# A minibinder against the addiction module toxin RelE

A lysine on one helix of the addiction module toxin RelE stood where oily and charged contacts met. A leucine and a phenylalanine of the starting minibinder lay against it, while an aspartate paired with its charge. All structures and binding outcomes described here were computed rather than measured.

Target sequence: MKYEIIITEPFGRKLKKLRKKYPNIKNDLSELLSDMESSGVSGVPIPGLYNKVFKIRAASSDMKRGKSGGYRVVCYADDKNCDIYLLTLYAKTKNENIPVRDIQAVLKELGLNIPDD

Starting binder, 92 residues: NAGIRRLARLTVRALRSKPERIRRAVGRVFAKYGVGYADYAPLALFAFDDEVTDEEHAEKVVEVLEAKRDKVSDEDIEAMSREVEELLRELQ

Predicted complex (target, then binder):
Amino acid sequence: MKYEIIITEPFGRKLKKLRKKYPNIKNDLSELLSDMESSGVSGVPIPGLYNKVFKIRAASSDMKRGKSGGYRVVCYADDKNCDIYLLTLYAKTKNENIPVRDIQAVLKELGLNIPDD
Amino acid sequence: NAGIRRLARLTVRALRSKPERIRRAVGRVFAKYGVGYADYAPLALFAFDDEVTDEEHAEKVVEVLEAKRDKVSDEDIEAMSREVEELLRELQ
Repeated sequence: MKYEIIITEPFGRKLKKLRKKYPNIKNDLSELLSDMESSGVSGVPIPGLYNKVFKIRAASSDMKRGKSGGYRVVCYADDKNCDIYLLTLYAKTKNENIPVRDIQAVLKELGLNIPDD
Repeated sequence: NAGIRRLARLTVRALRSKPERIRRAVGRVFAKYGVGYADYAPLALFAFDDEVTDEEHAEKVVEVLEAKRDKVSDEDIEAMSREVEELLRELQ
């Protein structure tokens, strides 16, 4: 077993909301989740979170605009235990970024700590 | 097949439970018997879809298990059912 993917309640809440607008989101995410389980996280670290939290792109079959473009999955990597926690999810349909404080709130809800905090 | 349908109903019940540890444990049961995460992940994600009934979710589980019958025997189905039942008994 390479990595265990942990689908958290905050992630599930976001998925539930997005599913209403993007009905194929579950299938769109499946390949990404399988890749993470086998190979770990290959996304971009989010600044200020000490290489523990990553943003990963997932293509959307429901979004007709390629560059507008898909979903962003935010995850916490626990390399010591080979666990990847899916923290939150959003559709990247505008030039918006998730605020770090929103990610920190999710980490607090889950009891996940960032080293050197 | 009645065994597969029983496992599917148990799986849906476990996947839709609130404790994340139970959903994680179901994933380990599936992996133990050869159902990889590429096939399991969509099943786990259905638990977060209010528009999918338990029956529809169970049908998706049946589809995955039937597609894997070259790797998952009837004996494996029974063993998986026992493991998922044990997980459910540990709830409340």

That lysine was the target's Lys26. The binder's third helix lay across a largely nonpolar patch beside it, formed by the target's Ile5, Ile7, Leu15 and Leu33. Arginines on the binder's second helix paired with the target's Glu4, Glu9 and Asp83, and an acidic binder loop faced the target's Lys16, Arg19 and Lys26.

## A38M and L45Y

Together, A38M and L45Y were predicted to be highly unfavorable for binding. The binder's Ala38 had only grazed the target's Ser34, while Leu45 had nestled against the target's Leu15, Lys26 and Leu33. The variant could not be placed reliably, so its contacts were unknown. A rigid, hydroxyl-bearing ring may have fitted poorly where leucine sat, but the swaps were not separated.

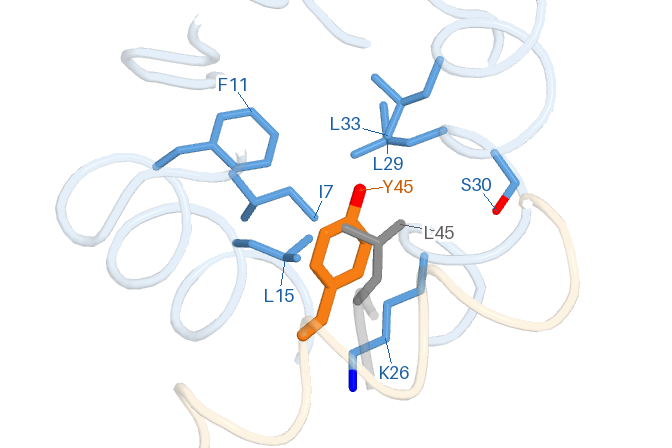
The L45Y swap near the target's Leu15, Lys26 and Leu33, with the old side chain in gray, the new one in orange and target residues in blue. The close-ups each come from a single predicted structure, whose polar contacts are dashed; the text follows the consensus of the predictions, so the two can differ.

## D39P

Predicted binding for the D39P variant was weaker than for the starting design. The binder's Asp39 had made no lasting contact with the target, and the variant found no dependable pose. Proline lacks a backbone amide hydrogen and restricts the chain, so it may have distorted the third helix, which carried much of the interface.

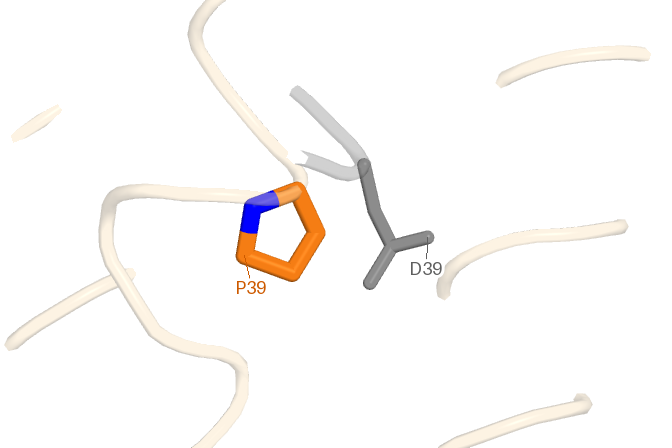
The D39P swap, with no target residue near enough to be drawn.

## A38Y, A44L and D49W

The variant with A38Y, A44L and D49W was expected to bind more weakly than the starting design. The binder's Ala38 and Ala44 had brushed the target's Ser34 and Ile7, respectively, and Asp49 had formed salt bridges with the target's Arg19 and Lys26. The new complex was too uncertain to read. Tryptophan could not replace that charge pairing, though added bulk at either alanine might also have mattered.

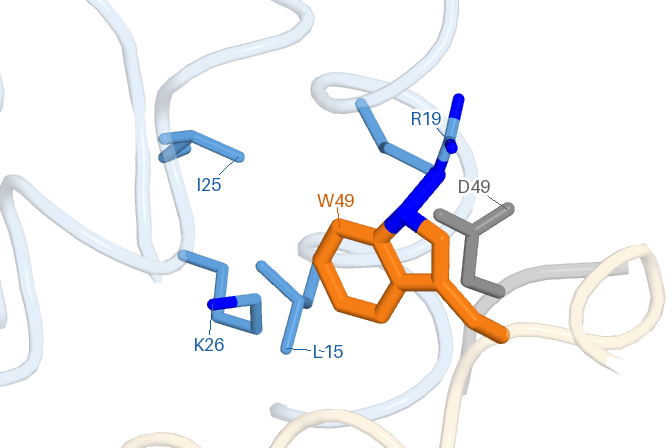
The D49W swap beside the target's Arg19 and Lys26.

## R23W, Y37F and F48D

The combination of R23W, Y37F and F48D was computed to be very unfavorable for binding. The binder's Arg23 had paired with the target's Glu9, Tyr37 had rested on the target's Ile5, Leu33, Ser34 and Glu37, and Phe48 had covered the target's Ile7 and Gly12. No credible pose emerged. Removing a salt bridge and putting a charge against nonpolar surface were both plausible costs, and the effect of losing the tyrosine hydroxyl could not be told apart from them.

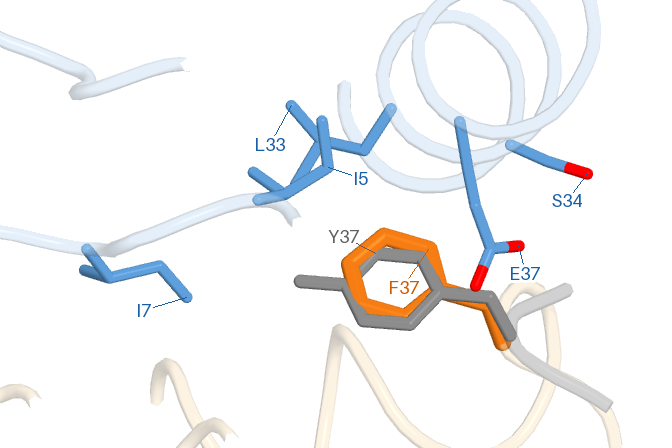
The Y37F swap near the target's Ile5, Leu33, Ser34 and Glu37.

## Y37D and F46K

With Y37D and F46K, modelled binding strength fell far below that of the starting design. The binder lost the ring that lay over the target's Ile5 and Leu33, along with the ring against the target's Lys26. The variant's position was unresolved, but each swap could have brought like charges together: Asp37 near the target's Glu37, and Lys46 near the target's Lys26.

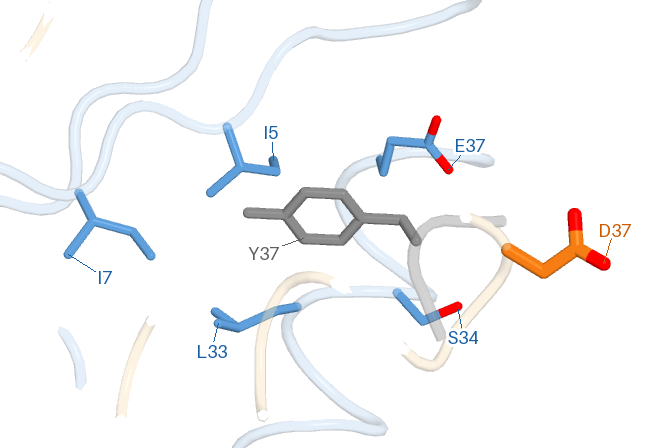
The Y37D swap, with the variant laid onto the earlier design's pose near the target's Ile5, Leu33 and Glu37.

## E20I and A47G

The variant carrying E20I and A47G was expected to bind more strongly than the starting design. The binder's Glu20 had leaned on the target's Ile6, whereas Ile20 lay against the target's Thr8. Position 47 stayed out of contact. The binder's Asp49 also settled against the target's Lys26, while Ala41 drew away from the target's Leu33. A branched nonpolar side chain may have suited this uncharged spot better than a carboxylate, although an indirect effect of the glycine remained possible. Both swaps were carried forward.

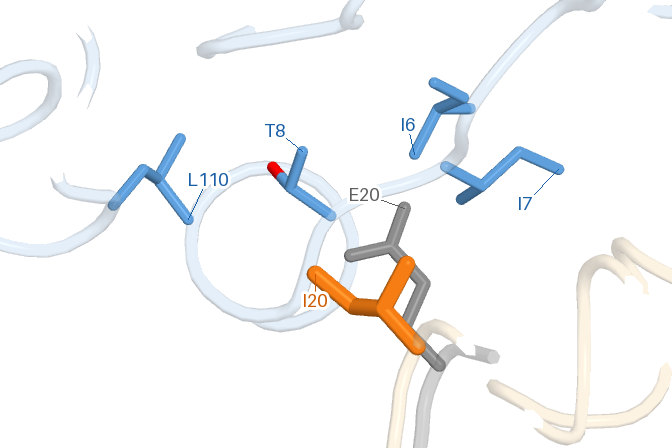
The E20I swap beside the target's Ile6 and Thr8.

## Y33H, F46Y and L88I

Y33H, F46Y and L88I were jointly predicted to favor binding. Of these binder positions, only 46 touched the target, and tyrosine lay on the target's Lys26 as phenylalanine had. Elsewhere, the binder's Arg24 gained a hydrogen bond to the target's Tyr85, and Tyr37 gained packing on the target's Glu4 and a backbone hydrogen bond with the target's Glu37. The binder also gave up some packing on the target's Ser30 and Leu33. These shifts suggested a small resettling that could not be traced to any one swap. This variant became the best design so far.

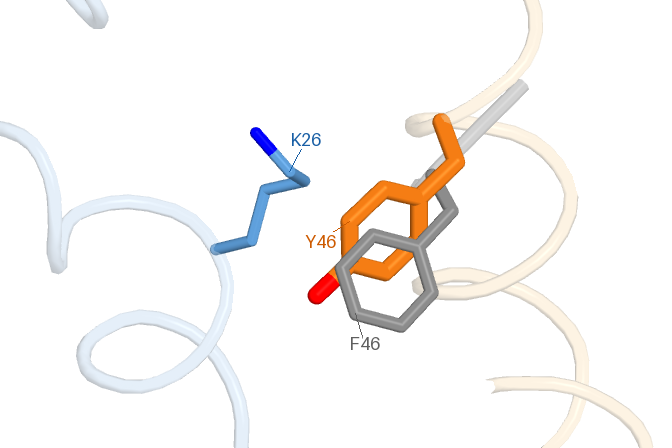
The F46Y swap against the target's Lys26.

## P42Y

Computed binding strength for the P42Y variant was far higher than for the best design so far. The binder's Pro42 had by then been resting on the target's Leu33. Tyr42 instead lay on the target's Ser30 and hydrogen-bonded to the target's Asn27. Nearby, the binder's Ala41 closed onto the target's Ile5 and Leu33, and Ala44 onto the target's Ile7, although the binder's Tyr37 left the target's Ile5 and Leu45 left the target's Phe11.

Tyrosine offered a flat ring with a polar tip, which appeared to suit this polar rim of the patch. Removing proline may also have let the third helix seat more closely. The swap was kept.

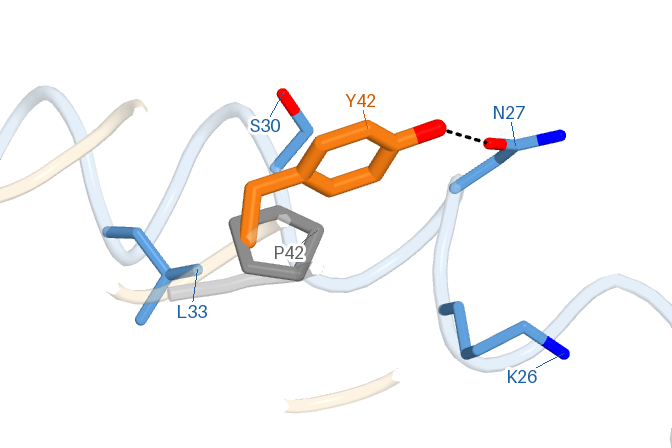
The P42Y swap near the target's Asn27, Ser30 and Leu33.

## R28H

The R28H variant was expected to bind on par with the best design so far. The binder's Arg28 had formed a salt bridge with the target's Glu4, and His28 packed and hydrogen-bonded against the same residue. The binder's Ala38 lost a backbone hydrogen bond with the target's Glu37. A polar partner for Glu4 apparently sufficed at position 28, even without a full charge. Arginine was retained.

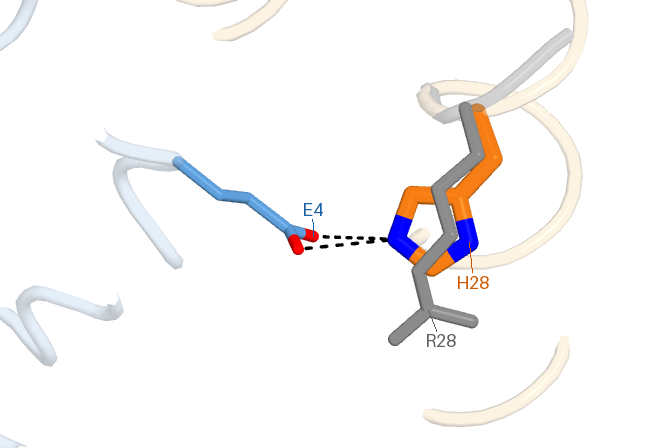
The R28H swap facing the target's Glu4.

## V52A

V52A was predicted to be neutral for binding. The binder's Val52, in the loop after the third helix, had only skimmed the target's Lys26, and alanine made no lasting contact. So marginal a touch probably contributed little. The swap was not adopted.

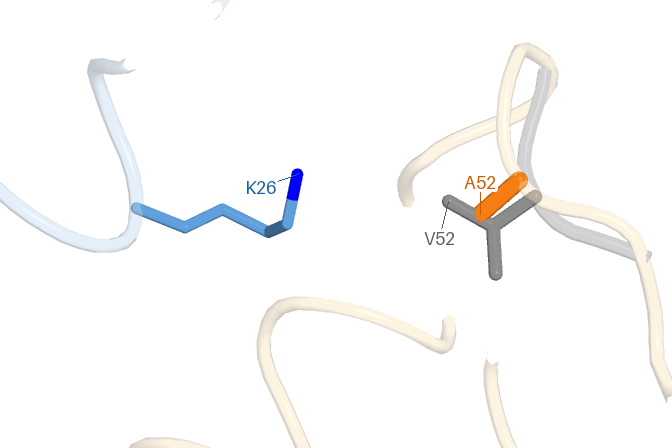
The V52A swap near the target's Lys26.

## A38H and L45K

Predicted binding for the variant with A38H and L45K lay far below that of the best design so far. The binder's Ala38 had come to sit against the target's Leu33, Ser34 and Glu37, and Leu45 among the target's Ile7, Leu15, Lys26 and Leu29. No trustworthy pose was obtained. Lysine at position 45 would have carried a charge into an oily hollow next to another lysine, a likely source of the loss.

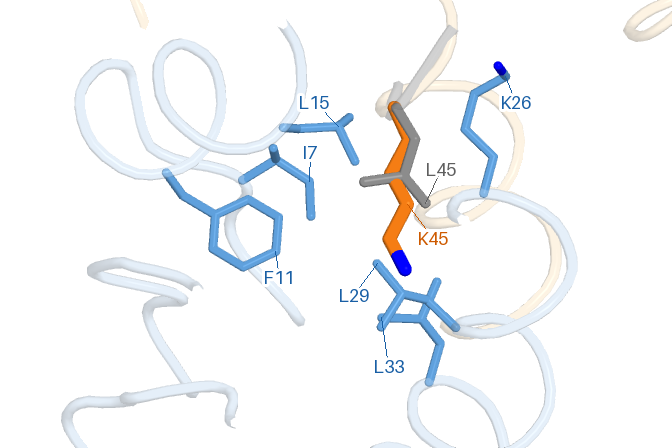
The L45K swap, with the variant laid onto the earlier design's pose among the target's Ile7, Leu15, Lys26 and Leu29.

## I20T, R28I and F48L

The variant combining I20T, R28I and F48L was expected to bind much more weakly than the best design so far. The binder's Ile20 had covered the target's Ile6 and Thr8, but threonine scarcely reached Ile6. Isoleucine at binder position 28 gave up the salt bridge with the target's Glu4. The binder's Leu48 kept the target's Gly12 and reached Leu15, but lost phenylalanine's contacts with Ile7 and Glu9. The binder's Arg24 also lost its hydrogen bond to the target's Tyr85. Several losses on the target's strands may have added up.

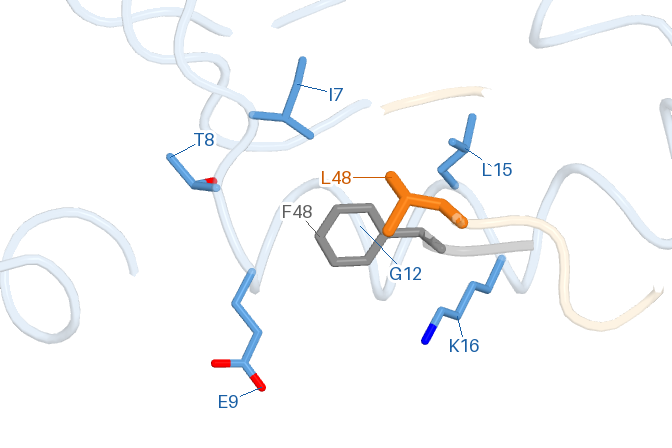
The F48L swap near the target's Ile7, Glu9, Gly12 and Leu15.

## R28E and A38E

R28E and A38E together were computed to be strongly unfavorable for binding. The binder's Glu28 no longer engaged the target's Glu4. The binder's Glu38 left alanine's place by the target's Leu33, Ser34 and Glu37, and lay against the target's Ser30 and the like-charged Glu31. The binder's Ile20 also came off the target's Ile6 and Thr8. Repulsion from the target's acidic residues, at either position or both, probably displaced the binder.

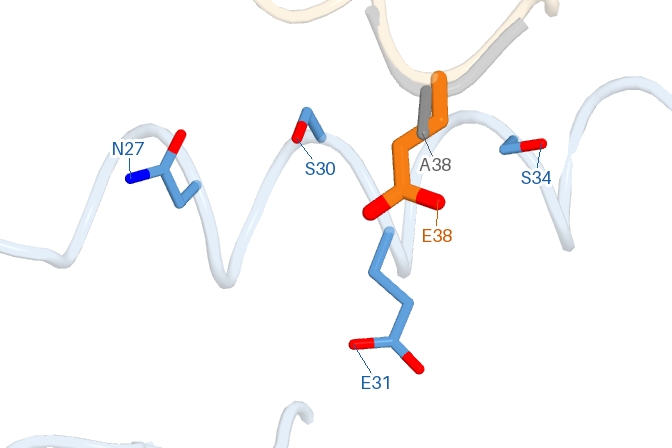
The A38E swap, with the old binder laid onto the new pose near the target's Ser30, Glu31 and Ser34.

## A38H

With A38H alone, modelled binding strength was level with the best design so far. The binder's His38 kept alanine's packing on the target's Leu33 and Ser34 and its backbone hydrogen bond with the target's Glu37. It added a side-chain hydrogen bond to that glutamate, while the binder's Ile20 lost touch with the target's Thr8. Position 38 could therefore hold a larger residue, which pointed to L45K as the main cost when those two swaps were paired. Alanine stayed.

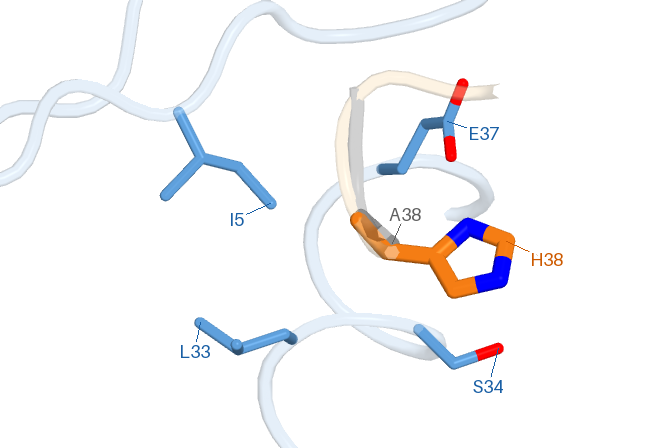
The A38H swap beside the target's Leu33, Ser34 and Glu37.

## F48I and V52F

The variant with F48I and V52F was expected to bind about as well as the best design so far. The binder's Ile48 preserved phenylalanine's contacts with the target's Ile7, Glu9 and Gly12, while Phe52 lost valine's faint touch on the target's Lys26. The binder's Asp50 and Glu51 gained salt bridges with the target's Arg19 and Lys26, respectively, without a net predicted benefit. Nonpolar coverage seemed to matter more at position 48 than an aromatic ring. Neither swap was kept.

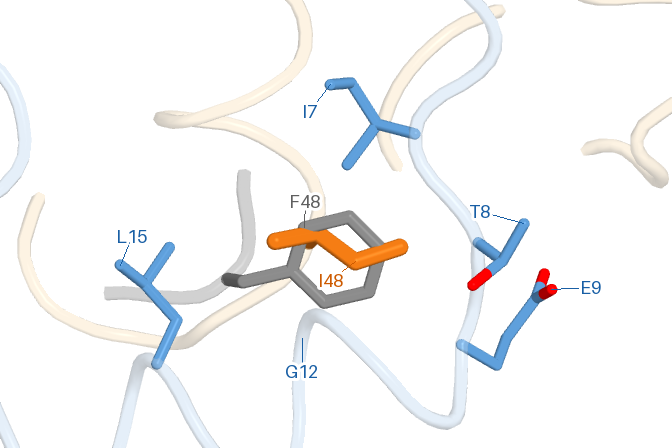
The F48I swap near the target's Ile7, Glu9 and Gly12.

## A38L and D49R

The pairing of A38L and D49R was predicted to be very unfavorable for binding, and it gave no reliable pose. The binder's Asp49 had bridged the target's Arg19 and Lys26, so arginine probably turned attraction into repulsion. Leucine might also have fitted poorly in the place of the binder's Ala38, beside the target's Ser34 and Glu37, though size alone had not excluded histidine there.

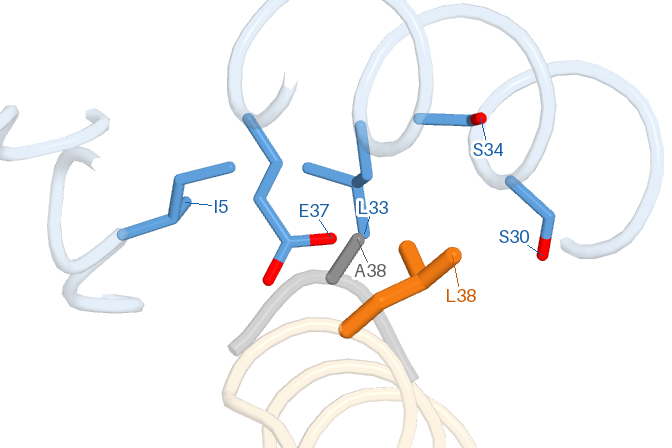
The A38L swap near the target's Leu33, Ser34 and Glu37.

## R24K and F48D

Computed binding strength with R24K and F48D was lower than for the best design so far. The binder's Lys24 retained arginine's contacts with the target's Ile6, Asp83 and Tyr85 but lost the salt bridge to Glu4, perhaps because an ammonium tip spans less than a guanidinium group. The binder's Asp48 touched only the target's Gly12, and Leu45 also slipped off the target's Ile7. Either the lost charge pair or the uncovered isoleucine could have explained the decline, and the variant was set aside.

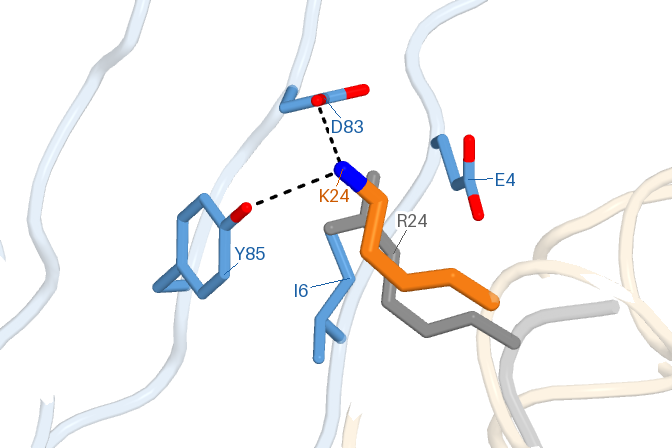
The R24K swap among the target's Glu4, Ile6, Asp83 and Tyr85.

## The final design

The best design overall carried E20I, Y33H, P42Y, F46Y, A47G and L88I. It was predicted to bind far better than the starting design, with a confidently modelled interface.

Final sequence: NAGIRRLARLTVRALRSKPIRIRRAVGRVFAKHGVGYADYAYLALYGFDDEVTDEEHAEKVVEVLEAKRDKVSDEDIEAMSREVEELIRELQ

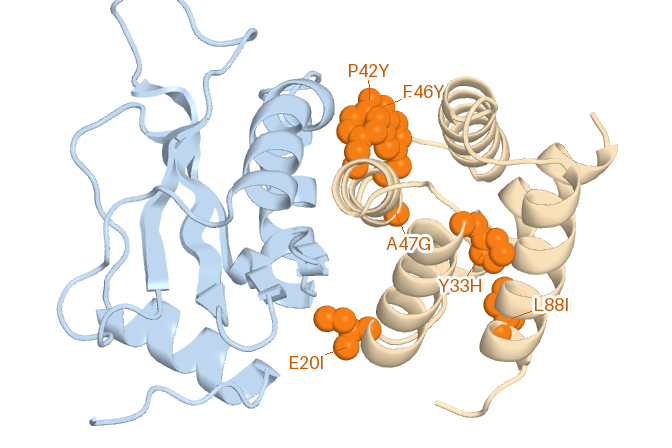
The final complex, with the target in pale blue, the binder in pale orange and the side chains that differ from the start as orange spheres.

## What RelE wants from a binder

The predictions favored a nonpolar center on the binder's third helix. Leu45 filled the hollow by the target's Ile7, Leu15 and Leu29, with small alanines at 41 and 44 alongside and phenylalanine or isoleucine at 48. Aromatic binder residues lined the rim: Tyr37 by the target's Tyr3, Glu4 and Glu37, Tyr46 on the target's Lys26, and Tyr42 reaching the target's Asn27 and Ser30. Tyr42 gave the clearest predicted gain from a single swap.

Around that center, the predictions favored complementary charge. The binder's Arg23 faced the target's Glu9, Arg24 faced the target's Glu4 and Asp83, and Ile20 covered the target's Ile6 and Thr8 beside them. At the other side, the binder's Asp49 and Asp50 met the target's Lys16, Arg19 and Lys26. Histidine was tolerated at binder positions 28 and 38, and position 52 mattered little.

The predictions argued against proline at binder position 39, charged residues at 45 or 48, acids at 28, 37 or 38, and basic residues at 46 or 49. Except for the proline, these warnings came from combined swaps, so they were firmer as a pattern than for any single position.